# Designing an antibody against Cas2

The target was the CRISPR-associated endoribonuclease Cas2 from a Clostridiaceae bacterium.

Target sequence: MLVLVSYDVETKNLQGQRRLRKISRICLKYGIRVQNSVFECHVNASQKITLTQEILSVADLTCDSIRIYEMGNRYKGRVEHYGIKSTDDVKSDVIIV

Starting antibody Fv (heavy chain H: and light chain L:, each numbered sequentially): VH: EVQLQQSGAELVRPGALVKLSCKASGFTFTGDFMHWVKQRPEQGLELIGWISPGIGYTIYDPKFQDKASITADTSSNTAYLQLSSLTSEDTAVYYCARLDDDDRDYWGQGTTLTVSS VL: DIKMTQSPSSMSASLGESVTITCKASRDILGFLSWYQQKPWKSPKTLIYYADNLADGVPSRFSGSGSGQDYSLTISSLESDDTATYYCLQLWAQPGTFGSGTKLELK

Folding the sequences together gives this model.
């Protein structure tokens, strides 16, 4: 399934910048950055639970805002992008083992 | 105590296929990334791509998407780089590395690949 | 895709001098930049991670700075052991991009 992760992390201090870095690294294990704070993650149900737990282990919920959207399997043609791309179309292989 | 141990030097003919290996120890292989880096003789470093071994998700630089295949075997903590349709342009040292921007990086010793007719 | 512009491509300097190497990204990379030292026939060695954090075992005469698109590595009080090629790497945009390298030679 496609899961959209959007996060708004306080970055005025080094601790917030460190959290942004760690959350970005977690999301990149499962997918690609499509905007500065938005990730498209390709996961199964078990992996979605693990992804959520990893994000919450790093986030400071007193000053961070994190949204996770389950987009399902039929999301093609439902995503519109206007303006410049924040990342190129990078081919990726999902290895199911 | 972290080690990335790469396979030995390879001498291969043009058009062949080669599979290089990188065995990891001293960290949690399935919880991390593994990167592959190419360096041609007297040239700079080029990032080929990387894998998340625990998930199997792989990302490639577009320059290498039709040349390289990155895989991992979690039972042996080993990452692989497969290069196909070899030419003289593939003659290089290939490094595996665990690259992170908030932790200490680790580099393998490099594997020399020579493609000779 | 992010372009990394590293300069200079080569330089010579004397023992005890201070030198600065720069990397400019084509977009904001939010401090996701590392610096590496590579000596002939050796694997690269990490000097700096996340723009300005010194890696373990690296002398304090190495320092990193910068934000946004503009980053620098400064080596103060050059020693003969500093003869090497230096690279930056951005890991903000997938898959990541190395700078072209800076070859440093001591006079």
């Amino acid at each position: 399934m496609l899961v959209l992760v959007s996060y708004d992390v306080e970055t005025k201090n080094l601790q917030g910048q460190r959290r942004l870095r760690k959350i970005s690294r977690i999301c990149l294990k499962y997918g690609i950055r499509v905007q500065n704070s938005v990730f498209e993650c390709h996961v199964n149900a078990s992996q979605k639970i693990t992804l959520t737990q990893e994000i919450l282990s790093v986030a400071d919920l007193t000053c961070d805002s994190i949204r996770i959207y389950e987009m399902g399997n039929r999301y093609k043609g439902r995503v519109e992008h206007y303006g410049i791309k924040s990342t190129d179309d990078v081919k990726s292989d999902v290895i199911i083992v | 105590e972290v080690q990335l141990q790469q396979s030995g030097a390879e001498l291969v003919r043009p058009g062949a296929l080669v599979k290089l290996s990188c065995k990891a120890s001293g960290f949690t292989f399935t919880g991390d990334f593994m990167h592959w880096v190419k360096q041609r003789p007297e040239q700079g470093l080029e990032l080929i791509g990387w894998i998340s071994p625990g998930i199997g998700y792989t990302i490639y630089d577009p320059k290498f998407q039709d040349k390289a295949s990155i895989t991992a075997d979690t039972s042996s903590n080993t990452a692989y780089l497969q290069l196909s349709s070899l030419t003289s342009e593939d003659t290089a040292v290939y490094y595996c590395a665990r690259l992170d921007d908030d932790d200490r990086d680790y580099w393998g010793q490099g594997t020399t690949l020579t493609v000779s007719s | 895709d992010i372009k990394m512009t590293q300069s200079p491509s080569s330089m010579s300097a004397s023992l005890g001098e201070s030198v600065t190497i720069t990397c400019k990204a084509s977009r904001d990379i939010l401090g996701f930049l590392s610096w590496y030292q590579q000596k002939p026939w050796k694997s690269p060695k990490t000097l700096i991670y996340y723009a300005d954090n010194l890696a373990d075992g690296v002398p304090s005469r190495f320092s990193g700075s910068g934000s946004g698109q503009d980053y620098s590595l400064t080596i103060s009080s050059l020693e003969s052991d500093d003869t090497a090629t230096y690279y930056c790497l951005q890991l903000w945009a997938q898959p990541g991009t190395f700078g072209s390298g800076t070859k440093l030679e001591l006079k």

All structures and binding effects here are model predictions, so experiments might tell a different story.

## CDR-L3 and the target's Arg33

We begin with L:W92F, which was predicted to make binding tighter. Like the tryptophan, L:Phe92 lay against the target's Arg33 and Asn36 and hydrogen-bonded to Arg33 through its backbone. Nearby, L:Leu30 gained contact with Asn36, so a smaller ring may have let the loops settle better. This variant became the current lead.

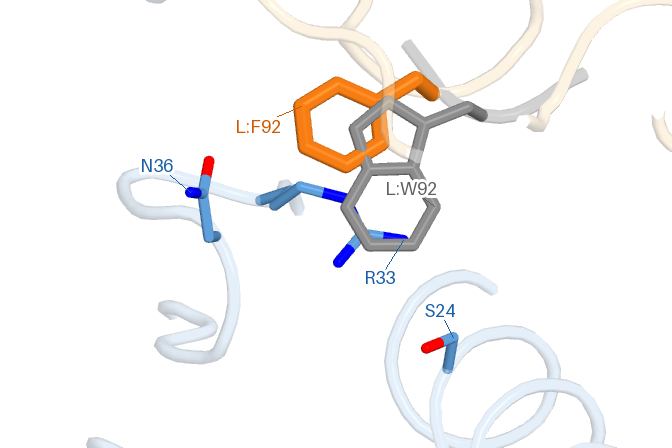
L:W92F beside the target's Ser24, Arg33 and Asn36, with the old side chain in gray, the new one in orange and target residues in blue. These views use one predicted model apiece and draw its polar contacts as dashes; the discussion ignores those that don't recur across predictions.

## Around the target's basic helix

H:D100Y/L:L91R strongly disfavored binding in the model. H:Asp100 had formed a salt bridge with the target's Arg25, while L:Leu91 had no consistent partner. The variant could not be placed reliably, and we kept the lead. Removing an acid and adding a base near an arginine-rich helix could be costly, but the two effects were not separable.

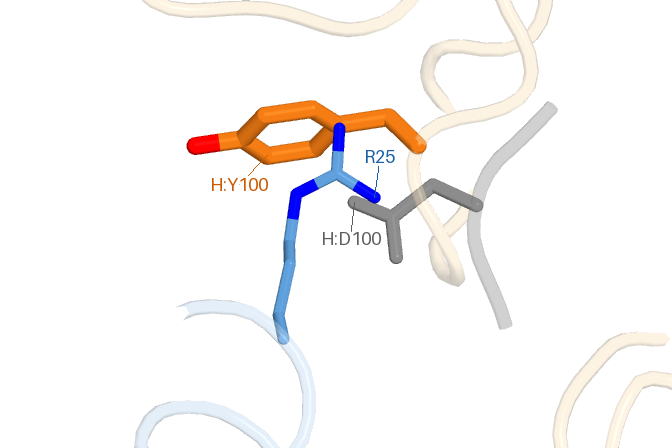
H:D100Y near the target's Arg25, with the variant laid onto the lead's pose.

Next came H:S52K/H:D102Q/L:Y50W/L:L91E, which I'd call a heavy loser for predicted binding. In the lead, H:Ser52 touched the target's Lys29, H:Asp102 paired with its Arg21, and L:Tyr50 rested on that same arginine. L:Leu91 made no lasting contact. Again no trustworthy pose emerged. Lysine facing lysine and a lost acid were plausible culprits, though neither was tested alone.

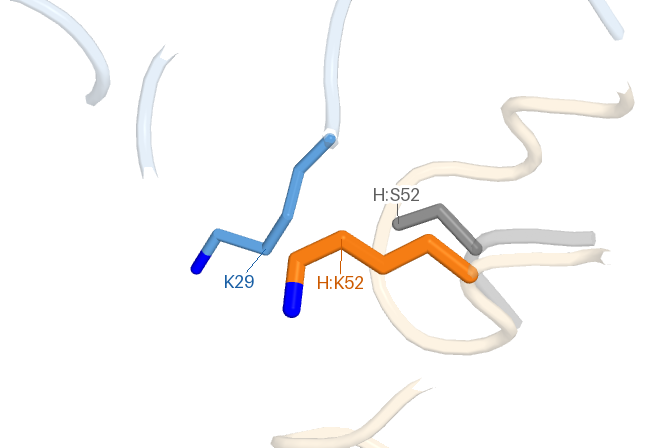
H:S52K near the target's Lys29, with the variant laid onto the lead's pose.

Then H:D100Q, on its own, sharply lowered predicted binding. Aspartate had both touched the target's Arg25 and balanced its charge, whereas glutamine left the pose uncertain. Glutamine is neutral and also longer, so this variant could not tell us whether charge or fit mattered. The lead stood.

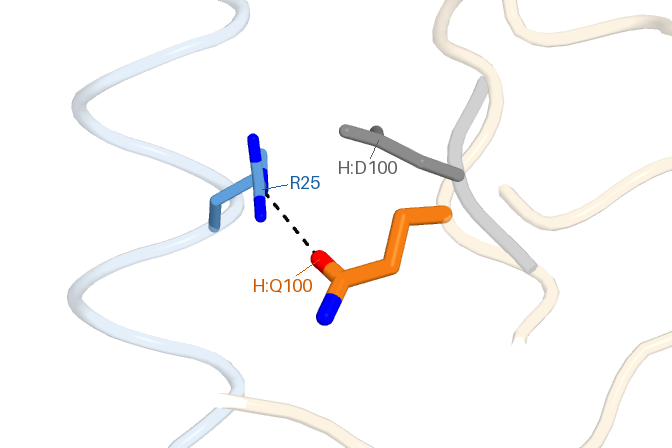
H:D100Q beside the target's Arg25.

## CDR-H2, CDR-H3 and their partners

With H:T58I engineered in, the target was expected to find the antibody a tighter partner. Threonine had hydrogen-bonded to the backbone of the target's Asp93. Isoleucine kept the main-chain pairing and added side-chain contact with Asp93 and Ile95. It is branched like threonine and suits an extended backbone, but offers more nonpolar surface, which probably helped. H:Tyr57 and L:Arg27 also reached the target's His42 and Lys85, respectively. We carried this mutation forward.

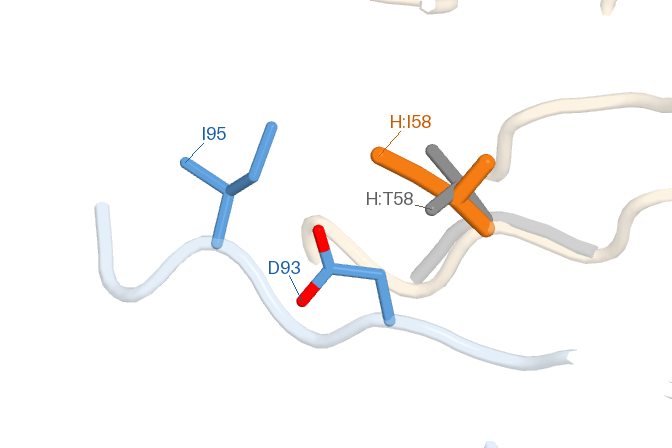
H:T58I against the target's Asp93 and Ile95.

Adding H:D100S made essentially no difference to predicted binding, and the lead stayed. The salt bridge to the target's Arg25 became a hydrogen bond from serine. So the charge was apparently dispensable, at least in this lead. Taken with the tyrosine and glutamine variants, that suggested a preference for a short polar side chain.

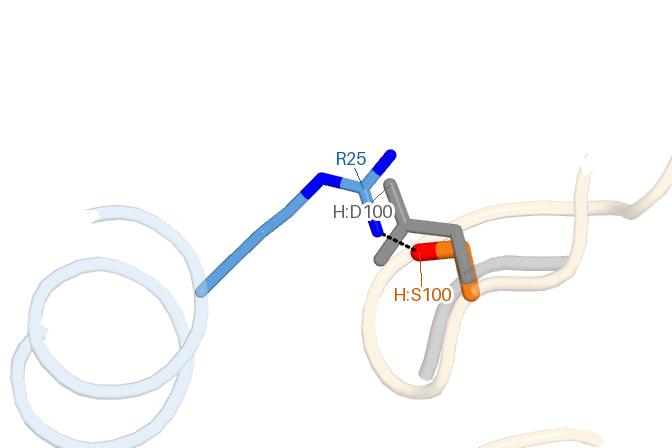
H:D100S beside the target's Arg25.

H:G56I/H:I59N/H:R98W/L:L91W disfavored binding in the model, and we set it aside. H:Gly56 had paired its backbone with the target's Ile95, but isoleucine met Gln47 instead. H:Ile59 had nestled against the target's Ile32, Val90 and Ser92, while asparagine only grazed Ile32. H:Trp98 removed a positive charge near the target's Arg25 without finding a partner, and L:Trp91 made only glancing contacts. The pose shifted, and a weakened CDR-H2 grip may have outweighed a new salt bridge between H:Asp101 and Arg25.

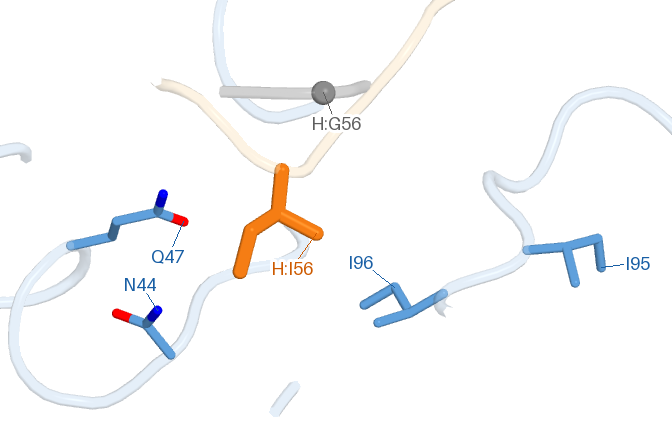
H:G56I among the target's Asn44, Gln47, Ile95 and Ile96.

I'd call H:G31A/H:Y57F a winner for predicted binding, and it became the current lead. H:Ala31, like the glycine, only brushed the target. H:Phe57 gave up tyrosine's hydrogen bond to the target's Ser92 and its contacts with His42 and Val94. It kept Tyr30, Gly31 and Ile32, and reached Lys29, Ile95 and Val97. A ring without a hydroxyl may suit this largely nonpolar patch, but neither mutation was isolated. And notice that the gain came despite the loss of backbone pairing at H:Gly56 and H:Ile58.

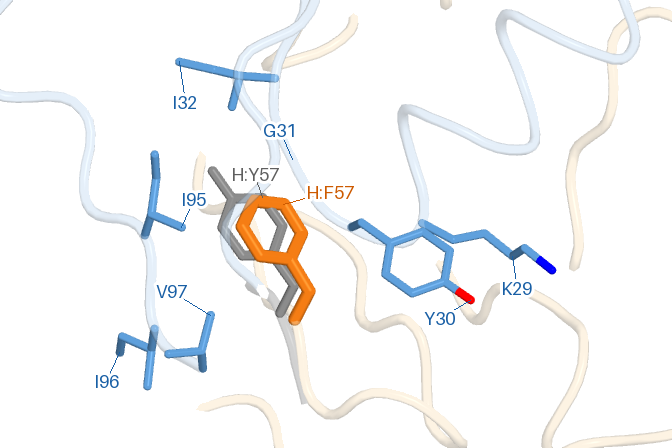
H:Y57F among the target's Lys29, Tyr30, Gly31, Ile32, Ile95 and Val97.

In the next variant, H:I55T/H:D105L/L:L30M/L:A93E raised predicted binding. H:Thr55 stayed against the target's Lys29 and Tyr30, trading a hydrogen bond with Gln47 for one to the backbone of Lys29. H:Leu105, like the aspartate, had no steady partner, and L:Met30 kept leucine's contact with the target's Asn36. L:Glu93 lost alanine's contact with the target's Arg33 and skimmed Lys85.

The pose moved, restoring the pairing of H:Gly56 with the target's Ile95 and bringing H:Ile51 onto that residue, while H:Asp32 lost its salt bridge to Arg25. Better seating of CDR-H2 may explain the gain, though no single mutation could take credit. All four entered the lead.

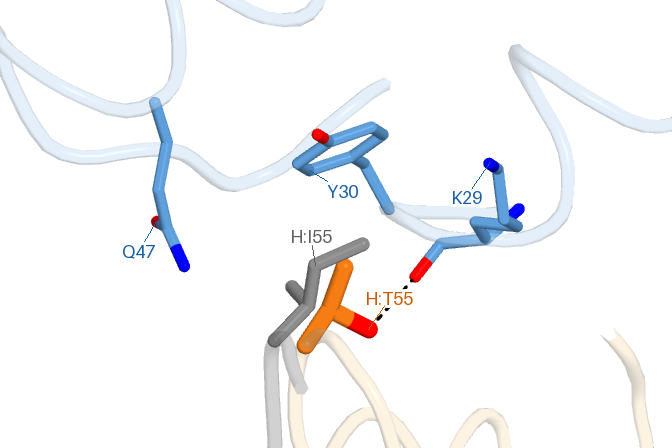
H:I55T beside the target's Lys29, Tyr30 and Gln47.

## The light-chain loops and the CDR-H2 strand

With L:Q94I built in, the target was predicted to find the antibody a much looser partner. Glutamine had touched the target's Ile32 and Val90 and hydrogen-bonded to the backbone of Arg33. Isoleucine kept only Ile32, and H:Ile51 lost the target's Ile95. Even a new salt bridge from L:Glu93 to the target's Lys85 did not compensate. The site seemed to need a polar tip, so we kept glutamine.

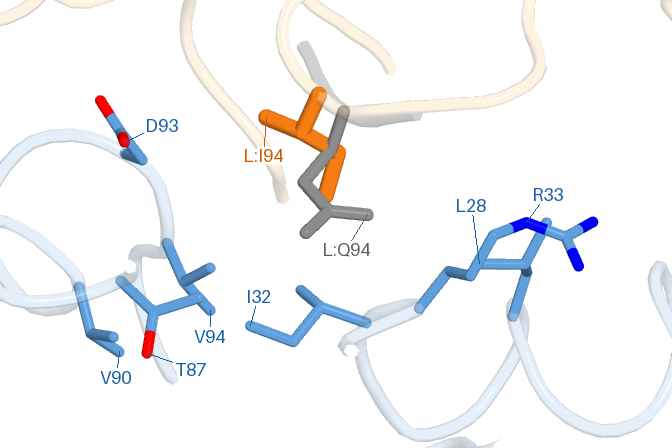
L:Q94I near the target's Ile32, Arg33 and Val90.

Adding H:I58T/H:R104A/L:E93A/L:Q94V was expected to make binding weaker. H:Thr58 kept its backbone pairing with the target's Asp93 but lost the side-chain contacts with Asp93 and Ile95. L:Val94 touched the target's Val90 but could not hydrogen-bond to Arg33 as glutamine had. Both changes echoed the earlier single mutations. H:Ala104 and L:Ala93 replaced residues with little or no target contact, and made none that lasted. The lead was unchanged.

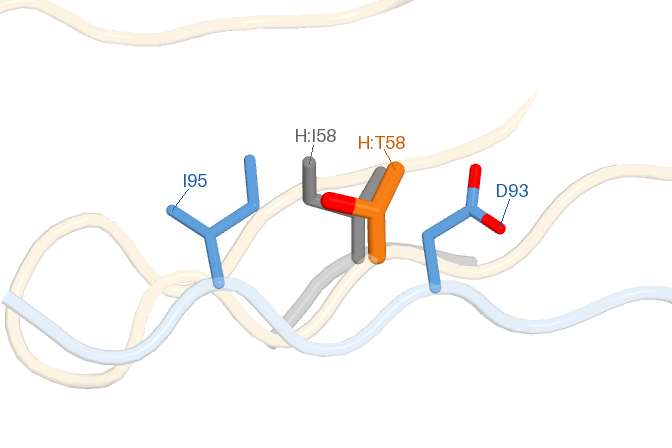
H:I58T beside the target's Asp93 and Ile95.

L:R27D had a roughly neutral influence on modelled binding and was not kept. Arginine had leaned on the target's Lys85, whereas aspartate only brushed Ile84 and Lys85. You might expect an acid to help beside a lysine, but no salt bridge appeared, perhaps because aspartate was too short.

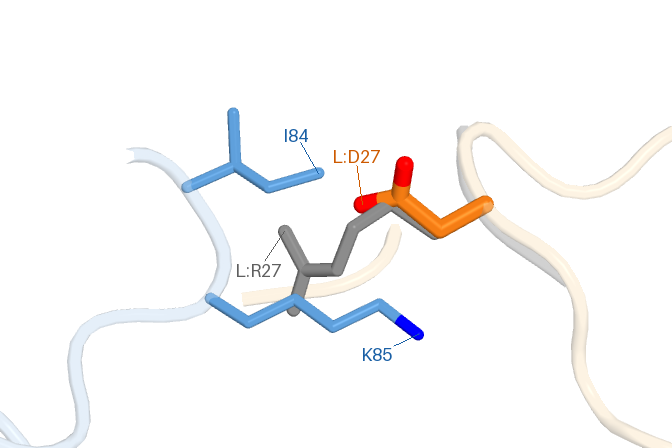
L:R27D near the target's Ile84 and Lys85.

I'd call H:F57I/H:I59L/H:D101E/L:L91K a loser for predicted binding, and we dropped it. Where phenylalanine had spanned the target's Tyr30, Gly31, Ile32, Ser92 and Val94, H:Ile57 reached just Tyr30 and Ile96. H:Leu59 moved from the target's Ser92 to Val94. H:Glu101 lost aspartate's salt bridge to the target's Lys22, and L:Lys91 lost leucine's backbone hydrogen bond to Arg25. The pose shifted and the CDR-H2 backbone changed partners. Losing the broad ring may have contributed, but so could the other mutations.

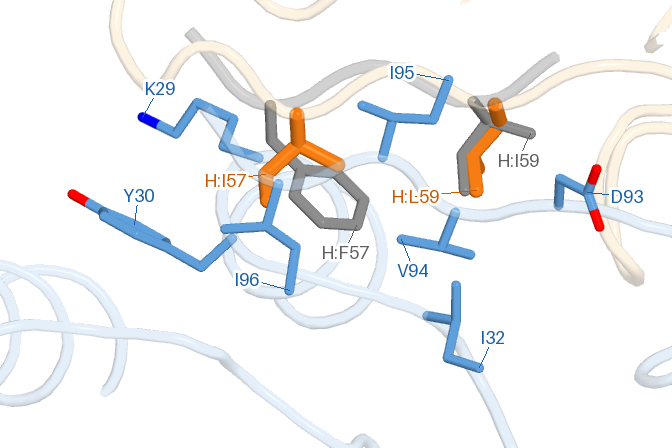
H:F57I/H:I59L among the target's Tyr30, Ile32, Val94, Ile95 and Ile96.

Next, L:Y50N kept predicted binding about steady, so the lead remained. Tyrosine had lain against the target's Arg21. Asparagine kept that contact and added a hydrogen bond, which perhaps made up for the missing ring.

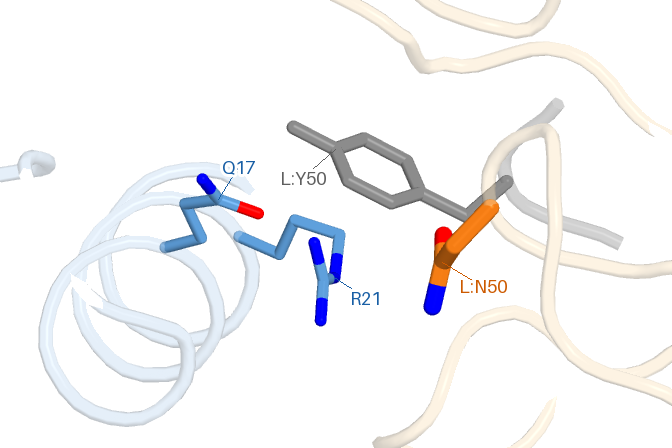
L:Y50N near the target's Gln17 and Arg21.

With H:A31E/H:G56I/H:I58V/H:I59L introduced, the target was expected to find the antibody a looser partner. H:Glu31 gained a backbone hydrogen bond to the target's Arg25, and H:Leu59 added Ile32 to its contact with Ser92. But H:Ile56 touched the target's Ile95 without glycine's backbone pairing, and the shorter H:Val58 paired with Asp93 without isoleucine's side-chain contacts. H:Ile51, H:Thr71 and H:Thr74 also let go of the target's tail. A poorer hold there was the likeliest explanation, and we kept the lead.

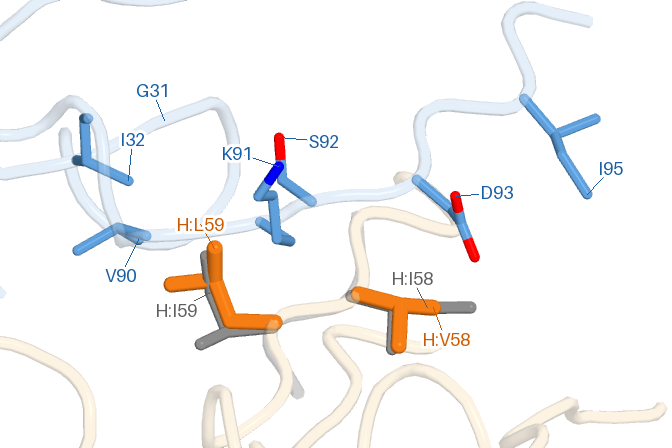
H:I58V/H:I59L near the target's Ile32, Ser92, Asp93 and Ile95.

## The whole interface

The best design carried H:G31A/H:I55T/H:Y57F/H:T58I/H:D105L/L:L30M/L:W92F/L:A93E. It was predicted to bind far better than the starting antibody, with a confidently modelled interface.

Final sequence: VH: EVQLQQSGAELVRPGALVKLSCKASGFTFTADFMHWVKQRPEQGLELIGWISPGTGFIIYDPKFQDKASITADTSSNTAYLQLSSLTSEDTAVYYCARLDDDDRLYWGQGTTLTVSS VL: DIKMTQSPSSMSASLGESVTITCKASRDIMGFLSWYQQKPWKSPKTLIYYADNLADGVPSRFSGSGSGQDYSLTISSLESDDTATYYCLQLFEQPGTFGSGTKLELK

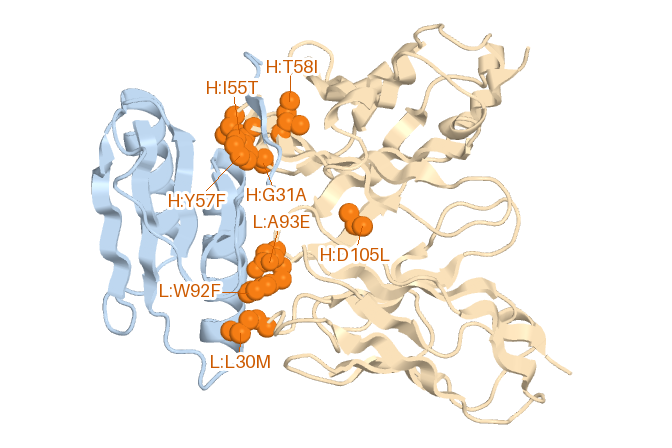
The final complex, with the target in pale blue, the antibody in pale orange and side chains that differ from the start as orange spheres.

So what did this target want? The predictions favored a CDR-H2 that paired with its Asp93 and Ile95, using H:Gly56 and a branched, nonpolar H:Ile58. Beside them, H:Phe57 covered the target's Tyr30 to Ile32 stretch and H:Thr55 bonded to the backbone of Lys29, although those choices were only tested in combinations. Around the target's Arg33, the model preferred phenylalanine to tryptophan at L:92 and a hydrogen-bonding glutamine at L:94.

The target's basic helix was met by H:Phe33, L:Phe32 and the acids H:Asp101, H:Asp102 and H:Asp103, which between them paired with Arg18, Lys22 and Arg25. A short polar residue sufficed at H:100, and L:27 and L:50 tolerated the alternatives we saw.

The predictions argued most clearly against glutamine at H:100 and isoleucine at L:94. With less certainty, since these came in combinations, they also discouraged bulk at H:56, losing the ring at H:57, replacing H:Ile59, and charged or bulky residues at L:91.